The binder covers a patch of a DUF4180 domain-containing protein from Planctobacterium marinum, made up of a strand, neighbouring helices and their connecting loops. The surface mixes polar and charged side chains with a few aromatic and aliphatic ones.

Target: MTDTRDHTQVQGTLRLSLDAIQRILFIEATGPFESDFGEKYHAQILPLRDALKPISWGSLALLKGGESLLNDSIRSFLIASIKDARQLGLKVTALVLEPGSSDEVVQWWHSVYQETGLRYQIFEDRQQALSFLTLNIQP

Starting binder, a nanobody: QVQLVESGGGLVQPGRSLRLSCAASGYRVRLGDWAWYRQAPGKQRELVASILGNGGTDYADSVKGRFTISRDNGKNTVYLQMNSLKPEDTAVYYCNVMQNTYWGQGTQVTVSS

Predicted structure:
Amino acid sequence: MTDTRDHTQVQGTLRLSLDAIQRILFIEATGPFESDFGEKYHAQILPLRDALKPISWGSLALLKGGESLLNDSIRSFLIASIKDARQLGLKVTALVLEPGSSDEVVQWWHSVYQETGLRYQIFEDRQQALSFLTLNIQP
Amino acid sequence: QVQLVESGGGLVQPGRSLRLSCAASGYRVRLGDWAWYRQAPGKQRELVASILGNGGTDYADSVKGRFTISRDNGKNTVYLQMNSLKPEDTAVYYCNVMQNTYWGQGTQVTVSS
């Protein structure tokens, strides 16, 4: 084989941004997610969480291609990461899934968040997710 | 904008049945965990039944075996089937997306001779 690149291979993306006024950490993740996703996520998100701690903040996660996350190793990593974020002031999260995400994907995320004790809600609409956060970050 | 509309309440005699409906718009029922609450005059609002995204259900002891929570994702509606109604079931019934502050207007259920 003379061509080492596979033209059908799709790489996932991770984009993080911070709204310091509303105190929202935005997480935009598109699959497929490779084996080093946890390491890349950890390295990029910790400085942003440190910038928000310890005053209450929220996160808005937009997720595409989440089927590749459905495994026990990734589940355990996410639960630990969210519990750590709660200790740094994370109060509430909104997860935005693609319209038409399977019931298996939706239920998997319910299971993750429920194990962390974090207040959360799942949406298919970014603006509804943002409205939910702004009502629930500050008491 | 998310809206929740409860219906199906009314005045009924003890032992009769009612089915409450919670029609949601602007939010897909399949995405959330749902609950019914009730509030009788002079009392605090109490949880009656819940249905989680995974289909798991739970009930207050006072209604177990008589009430059934369910949902229809296609009709975007959550239900509470109330059988063998008793006077102590008299209350305004509210549906809610759990872990959320949205409330419907409620529907009155009155069980009396």

Residues are numbered sequentially along each chain, not by an antibody scheme. Every structure here, and every gain, loss or tie, is computed rather than measured. Each step edits the reference, the best design so far, which is initially the starting binder.

Step 1. Should we expect Y27W and R28K, both in the binder's CDR1, to boost binding?

Result: No, a decline is predicted. W27 keeps the tyrosine's packing on target Q121 and F123 and its hydrogen bond to the I122 backbone, but loses the hydrogen bond to Q121. K28 forms a salt bridge with target E124, which R28 only grazes. This step alone cannot separate their effects.

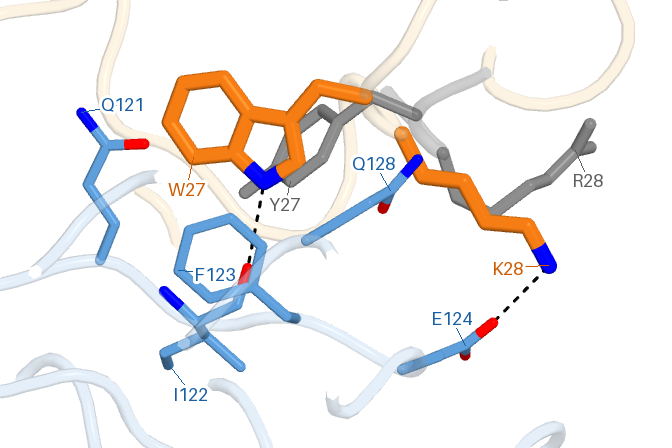
Y27W and R28K near target Q121, F123 and E124, with old side chains gray, new ones orange and target residues blue. Only one of the repeated predictions is pictured each time, with dashes for its possible hydrogen bonds; the text counts only contacts that most of the models share.

Step 2. Does N100V, in CDR3, make this a weaker binder?

Result: Yes, it is predicted to be weaker. Valine packs against target Q121 and F132 but cannot make the asparagine's hydrogen bond to Q121. The added hydrophobic contact apparently fails to repay that loss.

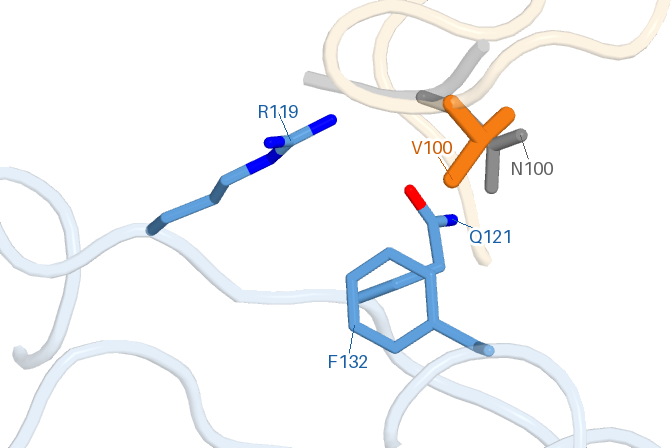
N100V beside target R119, Q121 and F132.

Step 3. Does Y27W on its own leave binding unchanged?

Result: No, computed binding goes down. Tryptophan again keeps the packing and the backbone bond while losing the hydrogen bond to target Q121. This suggests that tyrosine's hydroxyl-bearing ring fits the site better, and that Y27W could account for the decline in step 1.

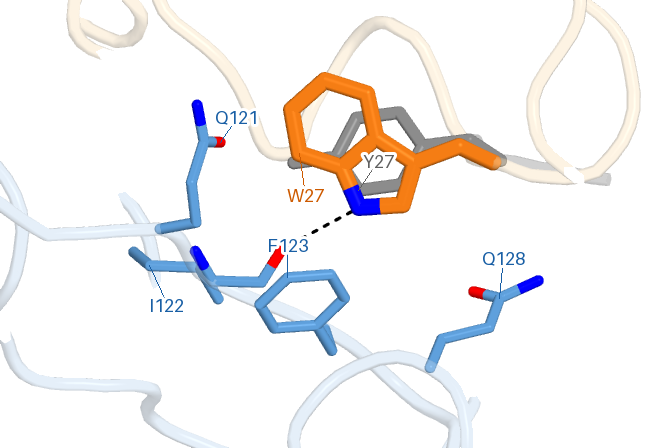
Y27W beside target Q121, I122 and F123.

Step 4. Should the L31V variant, altered in CDR1, bind worse than the reference?

Result: Yes, far worse in the prediction. L31 lies against target V106, I122, F123 and E124, and its backbone hydrogen-bonds to H110. With valine, no reliable bound structure emerges. The shorter, beta-branched side chain may not reach across this patch.

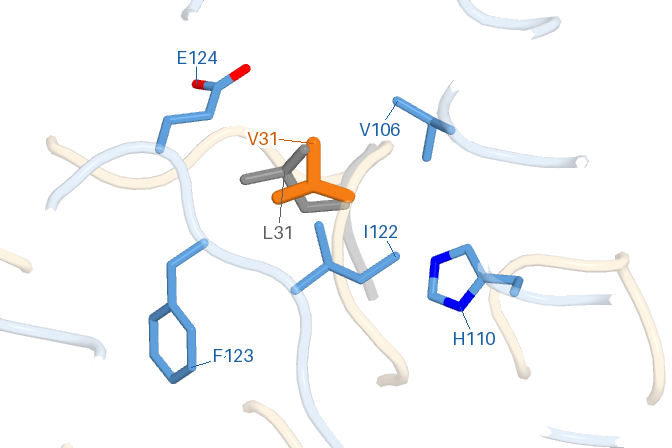
L31V among target V106, H110, I122, F123 and E124.

Step 5. Is G53K, in CDR2, likely to boost binding?

Result: No, expect a steep decline. The backbone of G53 hydrogen-bonds to Q107 on a target helix, whereas the lysine variant cannot be placed with confidence. A long, charged side chain may be hard to accommodate there.

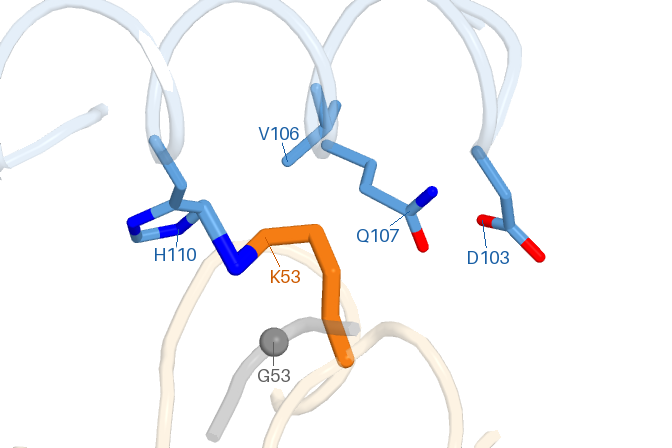
G53K near target D103, V106, Q107 and H110.

Step 6. Would R28Y weaken the binder?

Result: Yes, predicted binding is much weaker. R28 only brushes target E124, so its contacts do not explain why the modelled complex becomes uncertain. Losing a positive charge near that glutamate is one possibility.

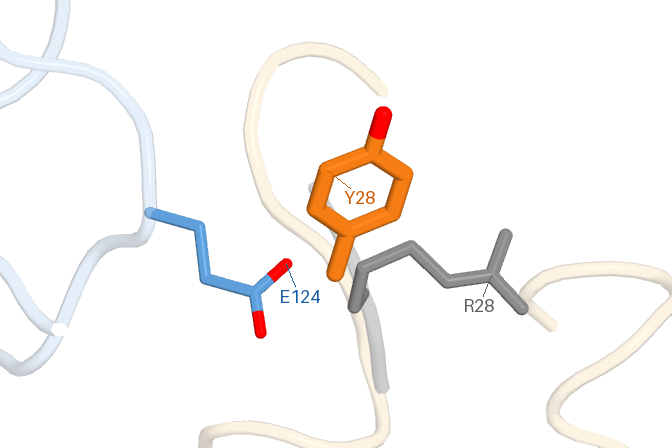
R28Y beside target E124.

Step 7. Does binding stay the same with Y27S?

Result: No, predicted binding falls sharply, and no dependable pose is found. Serine keeps a hydroxyl but lacks the ring that rests on target Q121 and F123. Taken with Y27W, this suggests that both the ring and the placement of its polar group matter.

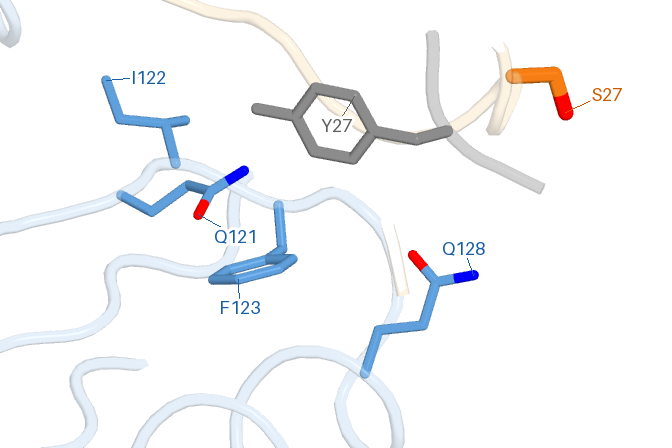
Y27S near target Q121, I122 and F123.

Step 8. In deciding what to keep, should we expect G53N to bind worse than the reference?

Result: No, it is predicted to bind better, and it becomes the reference. N53 rests against target H110, in place of glycine's backbone bond to Q107. Elsewhere, binder V2, Y27 and V97 gain packing on target Q128, I122 and Q121 respectively, while L31 loses touch with V106. A compact, neutral amide seems to fit where lysine does not.

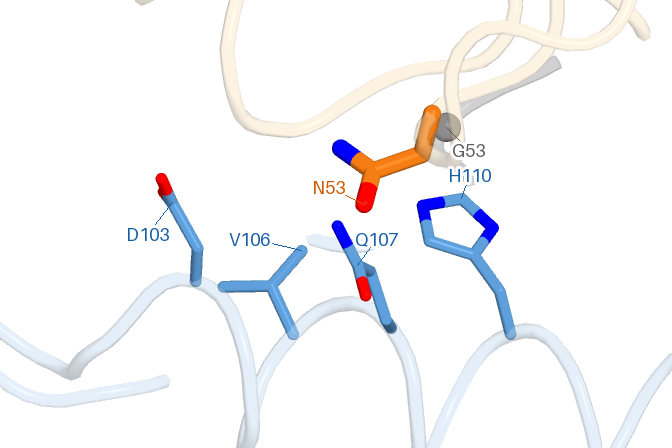
G53N near target V106, Q107 and H110.

Step 9. Should we expect a boost from G56A, in CDR2?

Result: No, expect essentially no change. Neither residue makes a lasting contact with the target. Binder V2 loses its packing on target Q128, with no evident cost. G56 stays.

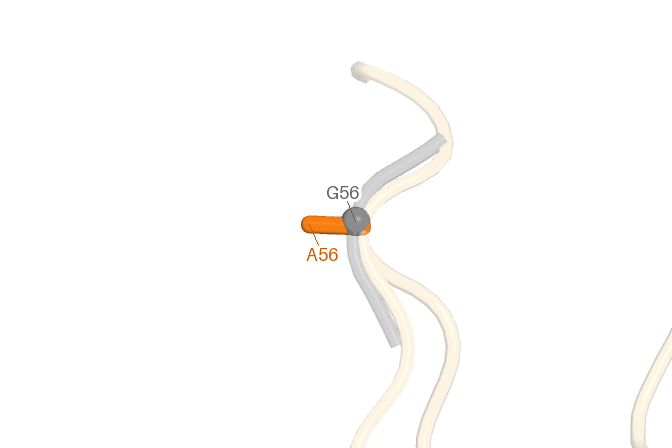
G56A, with no target residue close enough to draw.

Step 10. Does G26D, in CDR1, make for a weaker binder?

Result: Yes, a far weaker one by prediction. The G26 backbone hydrogen-bonds to target Q128, and with aspartate the binding arrangement is unresolved. The loop may need glycine's flexibility, or the new charge may be repelled by target D125.

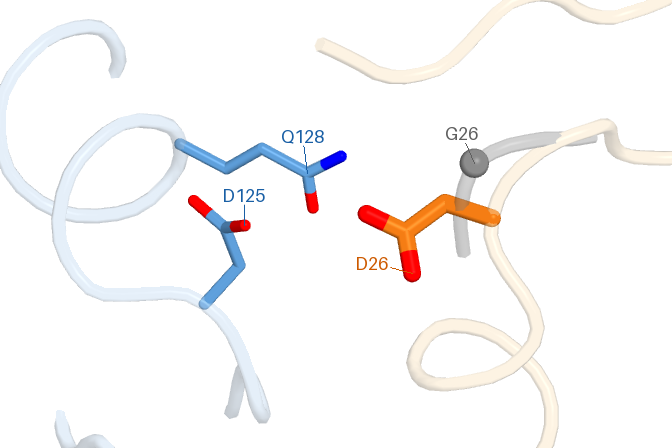
G26D, laid onto the earlier design's pose, near target D125 and Q128.

Step 11. Do L31K and N53Q together leave binding unchanged?

Result: No, computed binding drops steeply, with no trustworthy complex. Lysine puts a charge where leucine packs on target F123 and E124, and glutamine lengthens the amide that lies against H110. Either or both could be responsible.

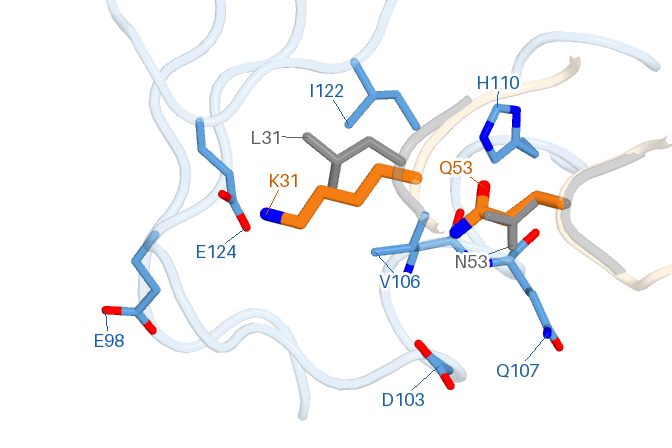
L31K and N53Q, laid onto the earlier design's pose, near target V106, H110, I122 and E124.

Step 12. Should the variant with R28K and D33E, both in CDR1, bind worse than the reference?

Result: No, it is expected to bind better, and both edits are carried forward. K28 again packs against target E124 and forms a salt bridge with it. E33, a carbon longer than aspartate, keeps the hydrogen bond to target Q114 and also reaches H110. Binder N54 gains packing on target Q107, while V2 loses it on Q128. Neither edit is tested alone, so the credit belongs to the pair.

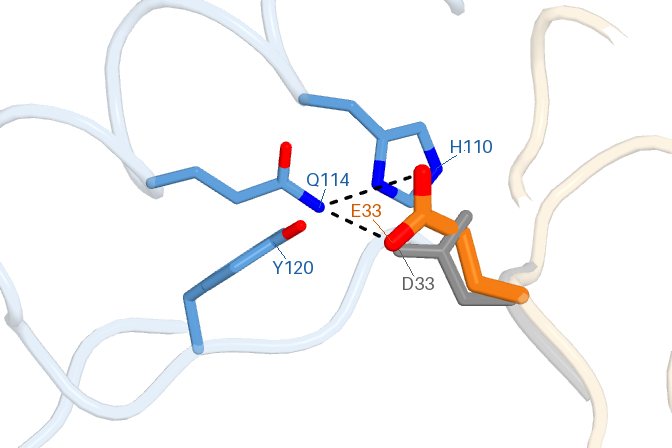
D33E beside target H110, Q114 and Y120.

Step 13. Can we expect L31D to boost binding?

Result: No, a large decline is predicted, and the pose becomes unreliable. Aspartate replaces leucine's hydrophobic contact with a negative charge beside target F123 and the acidic E124. Since valine also fares badly, leucine's size and shape probably matter as well as its nonpolar character.

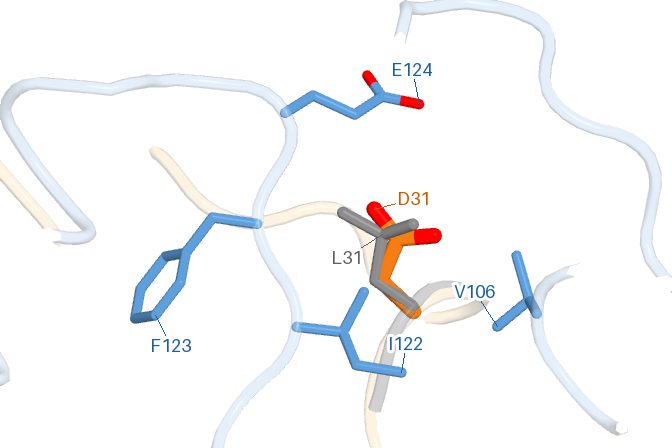
L31D, laid onto the earlier design's pose, near target V106, I122, F123 and E124.

Step 14. Is the binder weaker with T101D, in CDR3?

Result: Not weaker but stronger, by prediction, and this is the new reference. T101 only skims target R119 and N136, and D101 has no persistent contact. However, binder Y27, N100 and the M98 backbone all gain hydrogen bonds to target Q121 relative to the previous reference, while Q99 stops packing on R119. The benefit may be indirect, through how CDR3 sits against the strand.

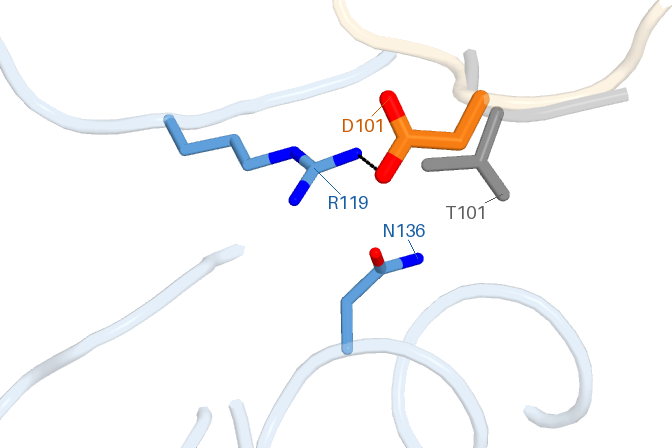
T101D near target R119 and N136.

Step 15. Does E33R leave binding as it is?

Result: No, modelled binding goes down a long way. Arginine still touches target H110 but trades the Q114 hydrogen bond for packing and a hydrogen bond with Y120. Binder Q99 shifts its packing from Y120 to R119, N100 loses its bond to Q121, and L31 regains V106. The long, positive side chain appears to disturb CDR3's hold on the strand.

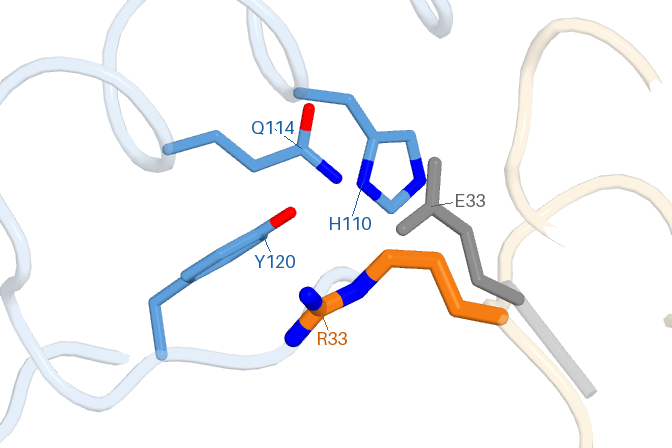
E33R beside target H110, Q114 and Y120.

Step 16. Should G56A, made on the current reference, bind worse?

Result: No, predicted binding is about the same. Position 56 still has no stable contact with the target, and the edit is not kept.

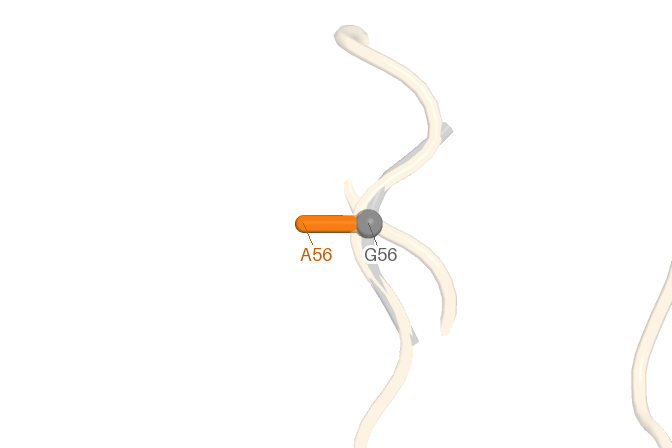
G56A, with no target residue within drawing range.

The best design is the one from step 14, carrying R28K, D33E, G53N and T101D. It is predicted to bind far better than the starting binder, with a confidently modelled interface.

Final binder: QVQLVESGGGLVQPGRSLRLSCAASGYKVRLGEWAWYRQAPGKQRELVASILNNGGTDYADSVKGRFTISRDNGKNTVYLQMNSLKPEDTAVYYCNVMQNDYWGQGTQVTVSS

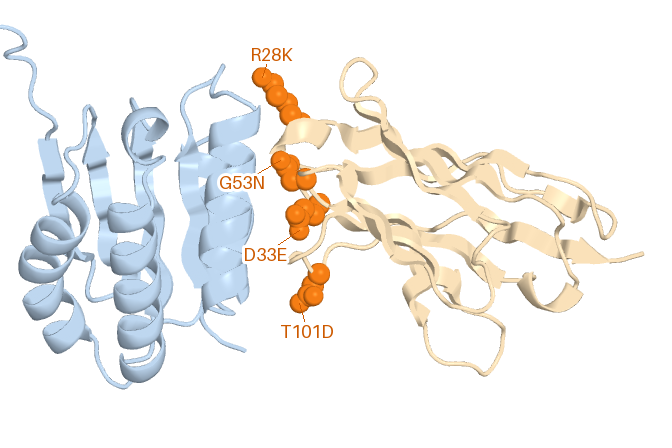
The whole final complex, with the target pale blue, the binder pale orange and side chains that differ from the start as orange spheres.

The predictions favor a binder that satisfies the target's strand with hydrogen bonds, especially at Q121. Binder Y27 supplies one, along with a ring against F123, and N100 and the M98 backbone supply others. L31 provides a full-length hydrophobic side chain against target F123 and E124. Beside it, binder K28 and R30 offer positive charge to E124, and R30, never varied, also pairs with D103. Along the target helix, the preferred binder residues are a compact amide at 53 against H110 and an acid at 33 reaching Q114. Aspartate at binder position 101 seems to help indirectly, while glycine and alanine do equally well at 56.

The predictions argue against giving up the binder's hydrogen bonds to Q121 for bulk or hydrophobic packing, shrinking Y27, and shortening or charging L31. They also disfavor aspartate in place of G26, tyrosine at 28, and long, positive side chains at 33 or 53.